An exposed β-strand poses a chemical problem for a binder, which must replace the water around its backbone while accommodating greasy and charged side chains close together. Here the strand belongs to a Clp1 N-terminal beta-sandwich domain-containing protein from Brachionus, and the binder is a 118-residue nanobody. Every structure and binding outcome below is computed, and none is measured.

Target sequence: MQEFTLEPLTELRIETSVKCTLQLKSGFAEIFGTELSKNKDYTFPNGGKFAAFTWHGCTITISFLKKKII

Starting nanobody: EVQLVESGGGLVQPGGSLRLSCTASGMIISIFGTGWYRQAPGNQRELAATISESGGKDYADSVKGRFTISRDKNTVYLQMNSLKPEDTAVYYCHLLYLTSSYTIREYWGQGTQVTVSS

Modelled complex:
Amino acid sequence: MQEFTLEPLTELRIETSVKCTLQLKSGFAEIFGTELSKNKDYTFPNGGKFAAFTWHGCTITISFLKKKII
Amino acid sequence: EVQLVESGGGLVQPGGSLRLSCTASGMIISIFGTGWYRQAPGNQRELAATISESGGKDYADSVKGRFTISRDKNTVYLQMNSLKPEDTAVYYCHLLYLTSSYTIREYWGQGTQVTVSS
């Protein structure tokens, strides 16, 4: 699991095919225009191409699960 | 550009050993993890072993105690001991890395065949 602190008006992009789980730890972030809830697991079973964007800054964590992929 | 060079596969008898290697090169800002996945005919590609940036290791239950992953700089090794016929698969090196454009990406090796047959 790694933690990312994003400056306002920036994003972290993910372009993988492996399962990942993302959490918003502080601040505000959105994925595809949908605002994330703090400390909620957002799991992408097959990864994908997406970005966590923040208007005002945030801290997010990402972990990559290693048991099974496509 | 990122590139992976894999080696070490082959044909071996049950109980034998093989050592796979995977060397990453290119413009890499940081590495989240490197690992080996395998795919047997007719099956989905599955994780065999991974090693994280901090040196944390994880193994599939089916290979624990027989496979050992290790890293030396940009090269990752998979030592495979006590090989069984069910270990027969194409083994793919997998890299998770952060680009200079603040993007987490993956890169897959070409694959190396491991065949365990009596």

Numbering is sequential along each chain and follows no antibody scheme. At the start, the binder's CDR3 loop pairs with the backbone of target R13 and E15, CDR1 lies against target Q2 and F4, and CDR2 and the framework meet the target's lysine-rich tail. Each design makes a substitution in the current lead, initially this starting nanobody.

## Design 1: Y102Q

Binder Y102, in CDR3, rests on target L6 and L12 and pairs backbone to backbone with R13. Introducing Y102Q should make binding no different. Glutamine keeps the L12 and R13 contacts, loses L6 and gains a hydrogen bond to the target's E11 backbone, which may offset the lost packing. The lead retains tyrosine.

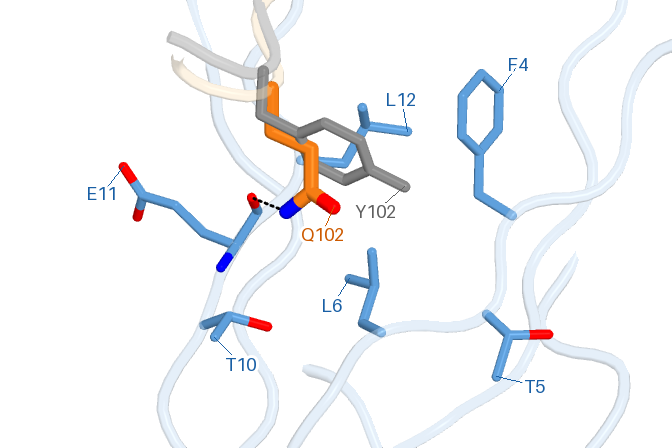
Y102Q beside target L6, E11 and L12, with the old side chain gray, the new one orange and target residues blue. Throughout, dashed lines are the polar contacts of just the one model drawn; a bond that most other predictions lack is treated as absent in the text.

## Design 2: E106Q

Binder E106, in CDR3, lies against target T16 and S17 and hydrogen-bonds to S17, including its backbone. Swapped into the current lead, E106Q is predicted to impair binding severely. No reliable complex emerges. Glutamine is similar in size but neutral, suggesting that this site favors a charged hydrogen-bond acceptor.

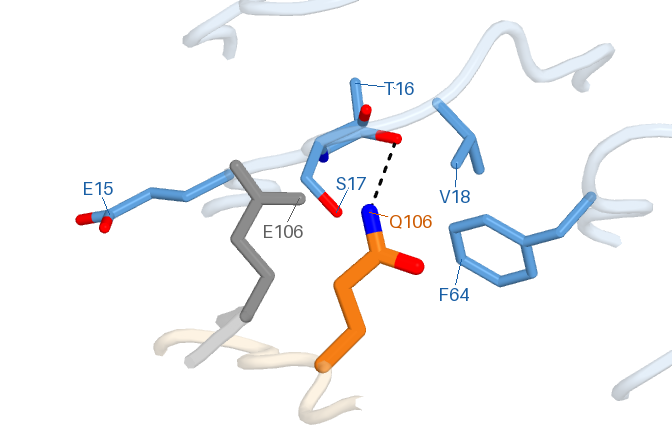
E106Q with target T16, S17 and V18.

## Design 3: E106T

E106T puts a short, hydroxyl-bearing residue in place of the same glutamate at target T16 and S17. This design is predicted to fall far below the current lead, and its placement on the target is uncertain. Threonine lacks the charge and probably the reach to reproduce the bonds to S17.

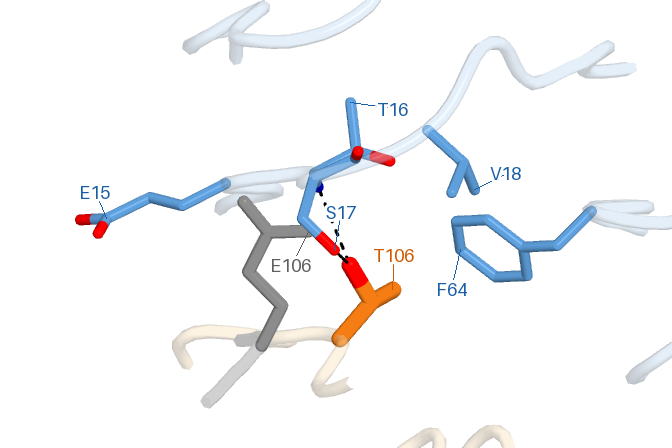
E106T with target E15, T16 and S17.

## Design 4: F32M

Binder F32, in CDR1, sits against target Q2 and F4. Once F32M is introduced, the nanobody is expected to bind much more weakly. It has no dependable docked position. Methionine is hydrophobic too, but its flexible, unbranched chain may provide a less well-defined surface against F4.

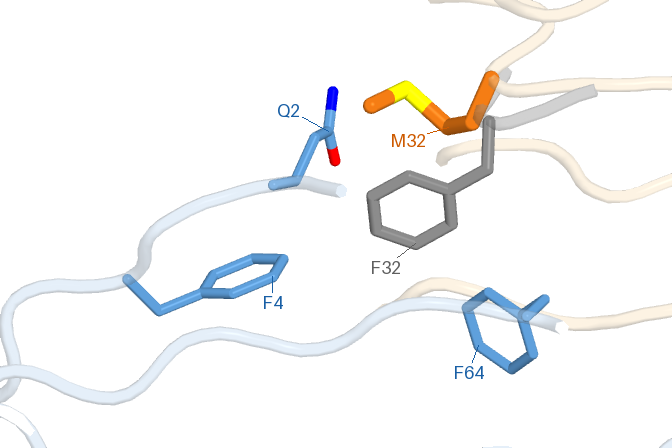
F32M laid onto the earlier design's pose, near target Q2, F4 and F64.

## Design 5: D58E

D58E lengthens an acidic CDR2 residue that contacts target K66. The resulting binder underperforms the current lead in the predictions. The pose shifts, and E58 hydrogen-bonds to the backbone of target M1. Binder Y37 and H94 gain target F64, and R45 gains L65, but F32 loses Q2, L47 loses K66 and H94 loses V18. Keeping the charge apparently does not suffice to keep the original arrangement.

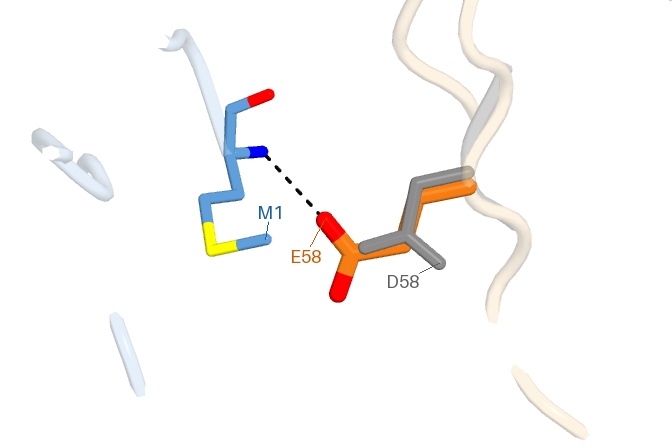
D58E near target M1, with the old binder laid onto the new pose.

## Design 6: D58S

D58S replaces the same aspartate beside target K66 with a small, neutral, polar residue. It is likely a major setback for predicted binding, and no trustworthy pose results. Together with D58E, this suggests that both charge and length matter here, although the original contact with K66 is not modelled as a salt bridge.

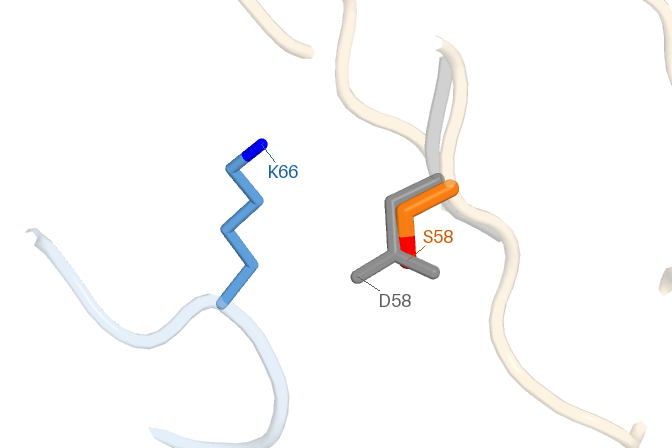
D58S laid onto the earlier design's pose, beside target K66.

## Design 7: T50A

Binder T50, in CDR2, has no consistent contact with the target. Introducing T50A should leave binding about the same. Alanine only grazes target L65, so little seems to be lost or gained at the interface. The lead keeps threonine.

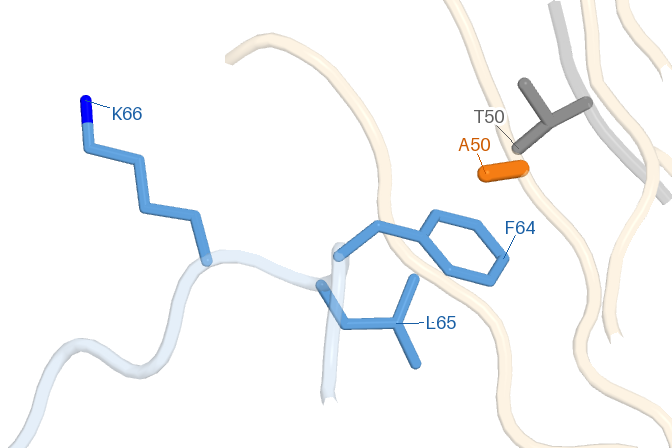
T50A near target F64, L65 and K66.

## Design 8: R105W

Binder R105, in CDR3, lies along target E15 and forms a salt bridge with it. In the current lead, R105W is predicted to damage binding greatly. The binder can no longer be placed with confidence. Tryptophan offers a broad packing surface but no positive charge, so loss of the ion pair is a plausible cause, perhaps compounded by the ring's bulk.

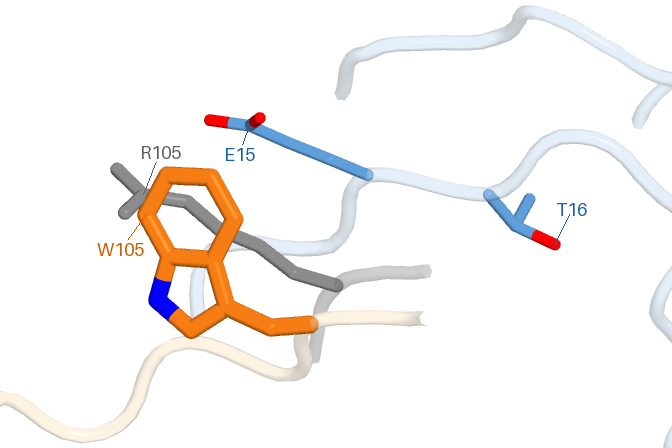
R105W with target E15 and T16.

## Design 9: D58G

D58G removes the binder side chain that meets target K66. Its predicted standing is far below the current lead, with no credible pose. Glycine gives up the charge and may loosen the backbone. As with glutamate and serine, the result suggests that this starting arrangement favors a short acidic group.

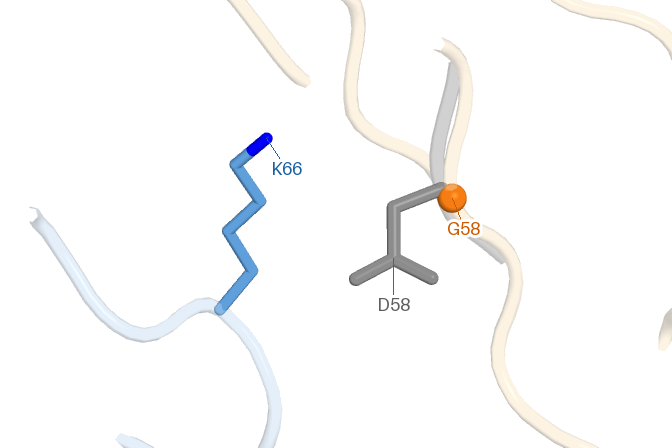
D58G laid onto the earlier design's pose, beside target K66.

## Design 10: I104S

Binder I104, in CDR3, nestles among target F4, L12, I14 and F64, while its backbone pairs with R13 and E15. With I104S, the nanobody becomes a far weaker binder in the model, and no convincing complex forms. Serine could still make the backbone bonds, so the likelier problem is a small polar group leaving the hydrophobic patch unfilled.

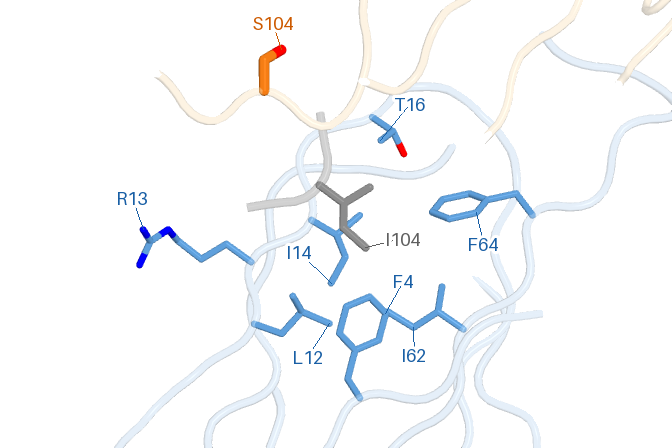
I104S laid onto the earlier design's pose, among target F4, L12, I14 and F64.

## Design 11: T103P

Binder T103 contacts target R13 and E15 from the middle of the paired CDR3 strand. The binder bearing T103P is predicted to perform far worse than the current lead, and its docking is unresolved. Proline lacks an amide hydrogen and constrains the backbone, which probably disturbs the pairing made by neighboring Y102 and I104.

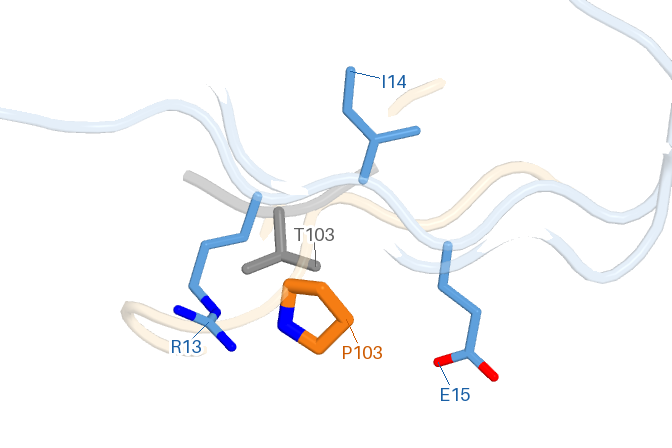
T103P with target R13, I14 and E15.

## Design 12: E106L

E106L puts a hydrocarbon side chain where the binder's glutamate touches target T16 and hydrogen-bonds to S17. This is likely a large setback for computed binding, again without a reliable pose. Leucine's side chain cannot hydrogen-bond. Since neutral polar replacements also fare badly, the carboxylate itself appears to be what suits S17.

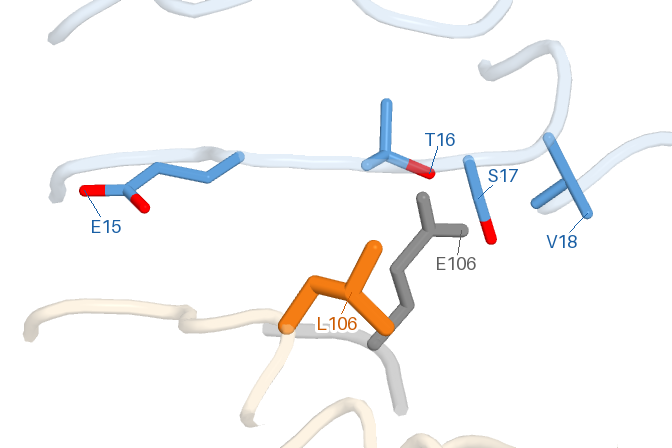
E106L with target T16, S17 and V18.

## Design 13: L98M

Binder L98, in CDR3, only brushes target F4 and L12. Making the L98M substitution should weaken binding. Methionine holds no persistent target contact. Leucine may help enclose the hydrophobic patch or support the loop, but such faint contacts do not fully explain the decline.

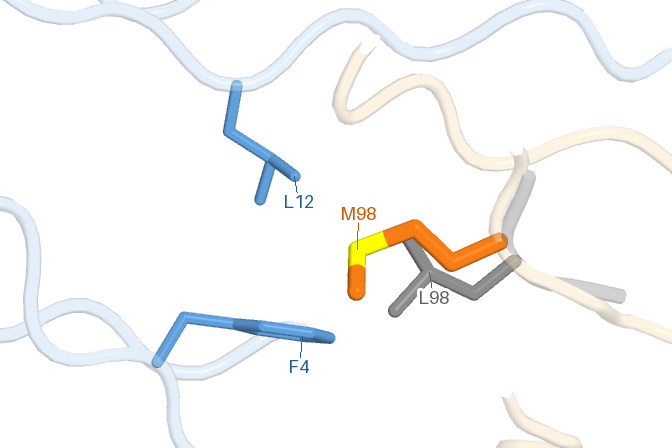
L98M near target F4 and L12.

## Design 14: L96I

Binder L96, in CDR3, rests against target T16, V18 and F64. Swapped into the current lead, L96I is predicted to strengthen binding, and this design becomes the new lead.

Isoleucine keeps V18 and F64 but leaves T16, and binder H94 loses target V18. The framework meanwhile gains contacts with the target's tail: Y37 meets I70, Q44 meets I69, and R45 pairs with the I70 backbone. Moving the side-chain branch closer to the backbone may let the tail settle against the framework, so the benefit could be largely indirect.

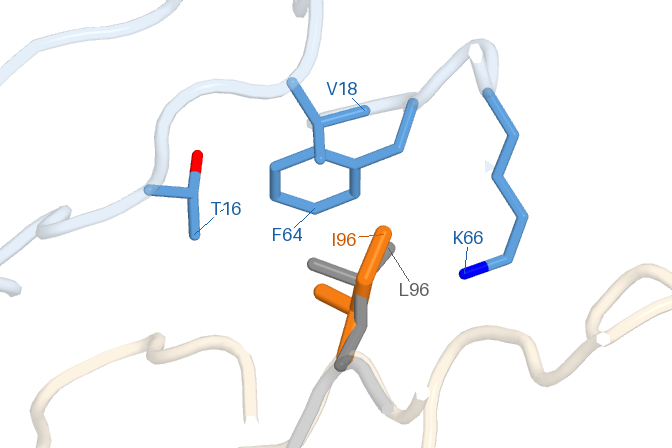
L96I with target T16, V18, F64 and K66.

## Design 15: I31F

Binder I31, in CDR1, makes no lasting target contact. Against the current lead, which now carries L96I, the I31F design is predicted to underperform. The new ring just skims target Q2. It adds bulk with little to bury, though the contacts offer no clear reason for the loss.

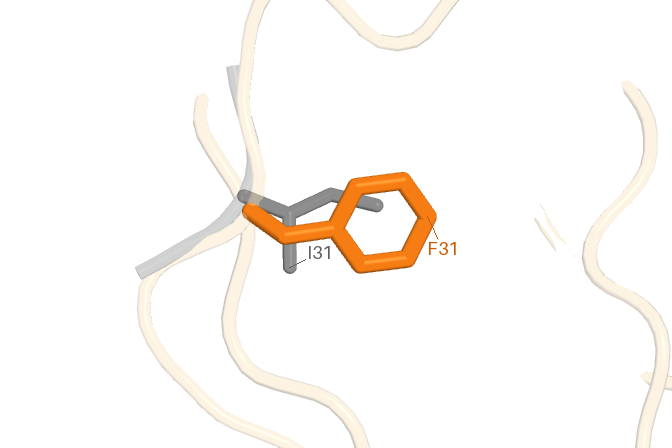
I31F, with no target residue close enough to be drawn.

## Design 16: F32L

In the current lead, binder F32 touches target Q2, F4 and F64. Once F32L is introduced, the nanobody is expected to bind more tightly, and the substitution is carried forward with L96I.

Leucine retains Q2 and F4 and gives up F64, so the gain is not explained by added contacts at this position. A compact, branched side chain may fit more comfortably than a ring while being better defined than methionine. That comparison is tentative, because F32M was tested without L96I.

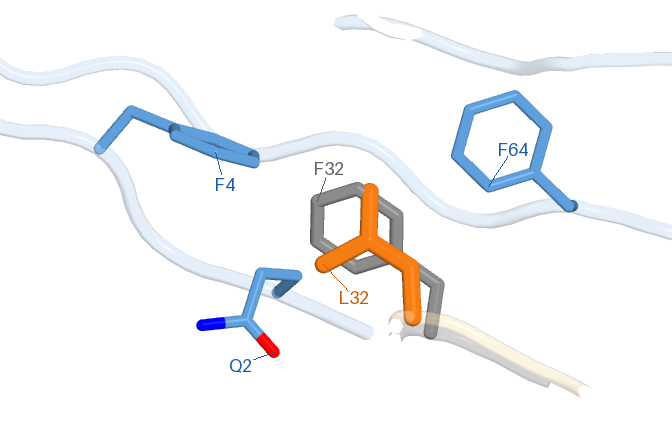
F32L with target Q2, F4 and F64.

## Design 17: Y102V

Binder Y102 still covers target L6 and L12 and pairs with the R13 backbone. The binder bearing Y102V falls far short of the current lead in the predictions, with no well-supported pose. Glutamine was tolerated in the starting design, so a ring seems dispensable. Valine may be too short to cover L12 well, and its side chain offers no compensating hydrogen bond.

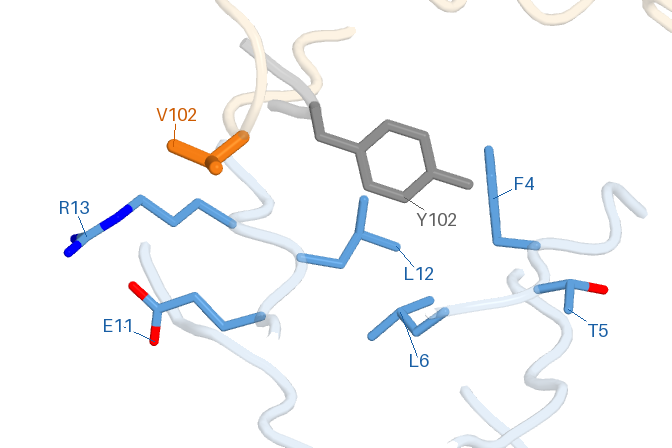
Y102V with target L6, E11, L12 and R13.

## Design 18: S101R

Binder S101, in CDR3, initially bonded to target R13 through its backbone, but has no stable target contact in the current lead. S101R is likely a severe setback for predicted binding.

Arginine finds no steady partner either. Hydrogen bonds to the tail disappear, between binder T34 and target K66, Y37 and K67, and L47 and K68. Contacts from the starting design return, with binder L47 and D58 on target K66 and H94 on V18. Repulsion from target R13 may contribute, but how it would rearrange the tail is unclear.

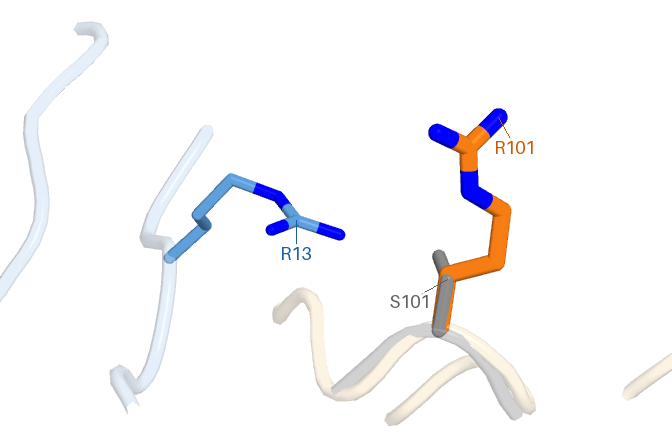
S101R near target R13.

## Design 19: S30R

Binder S30, in CDR1, has no sustained contact with the target. Introducing S30R should make binding weaker. Arginine reaches target Q2, E3 and F4 only glancingly, with no salt bridge to E3. Binder L32 gains a hydrogen bond to target Q2, Y102 gains one to the T5 backbone, and T50 meets K66, while L98 loses F4. That lost hydrophobic packing may outweigh the gains.

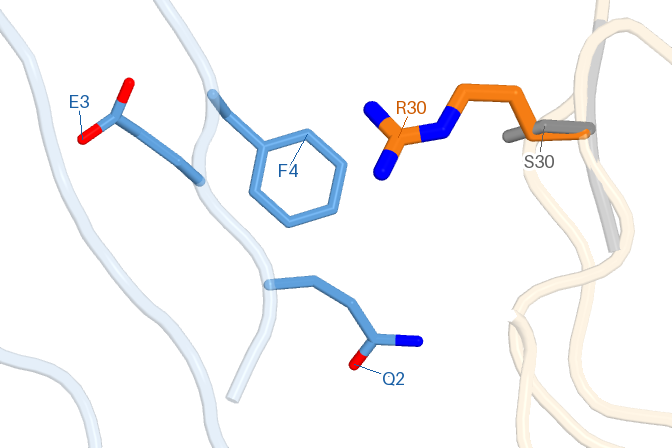
S30R near target Q2, E3 and F4.

## What the target asks of a binder

The best design overall combines L96I and F32L. It is predicted to bind far better than the starting nanobody, although its modelled interface carries only moderate confidence.

Final nanobody: EVQLVESGGGLVQPGGSLRLSCTASGMIISILGTGWYRQAPGNQRELAATISESGGKDYADSVKGRFTISRDKNTVYLQMNSLKPEDTAVYYCHLIYLTSSYTIREYWGQGTQVTVSS

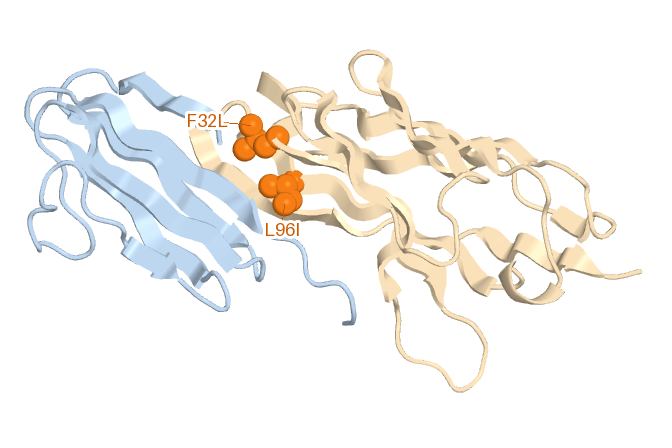
The final complex, with the target pale blue, the binder pale orange and the side chains that differ from the start as orange spheres.

The predictions favor a CDR3 strand that pairs with the backbone of target R13 and E15, uninterrupted by proline at binder position 103. Along it, I104 fills the hydrophobic patch of target F4, L12, I14 and F64, R105 supplies a positive charge for E15, and E106 presents a carboxylate to S17. Position 102 appears to need reach toward target L12, which tyrosine or glutamine provides.

Around this core, the predictions favor branched aliphatic side chains in the binder: isoleucine at 96 against target V18, F64 and K66, and leucine at 32 and 98 against F4. The target's tail, from K66 to I70, is held by hydrogen bonds from binder T34, Y37, R45 and L47, with further packing from Q44 and W108. Aspartate is preferred at 58 in the starting design, although it is not among the final contacts.

The computed outcomes argue against a small polar residue at 104, neutral replacements at 105 or 106, valine at 102 and methionine at 32 or 98. They also discourage adding bulk at the margins, whether arginine at 30 or 101 or phenylalanine at 31, where the larger side chains find no firm partner.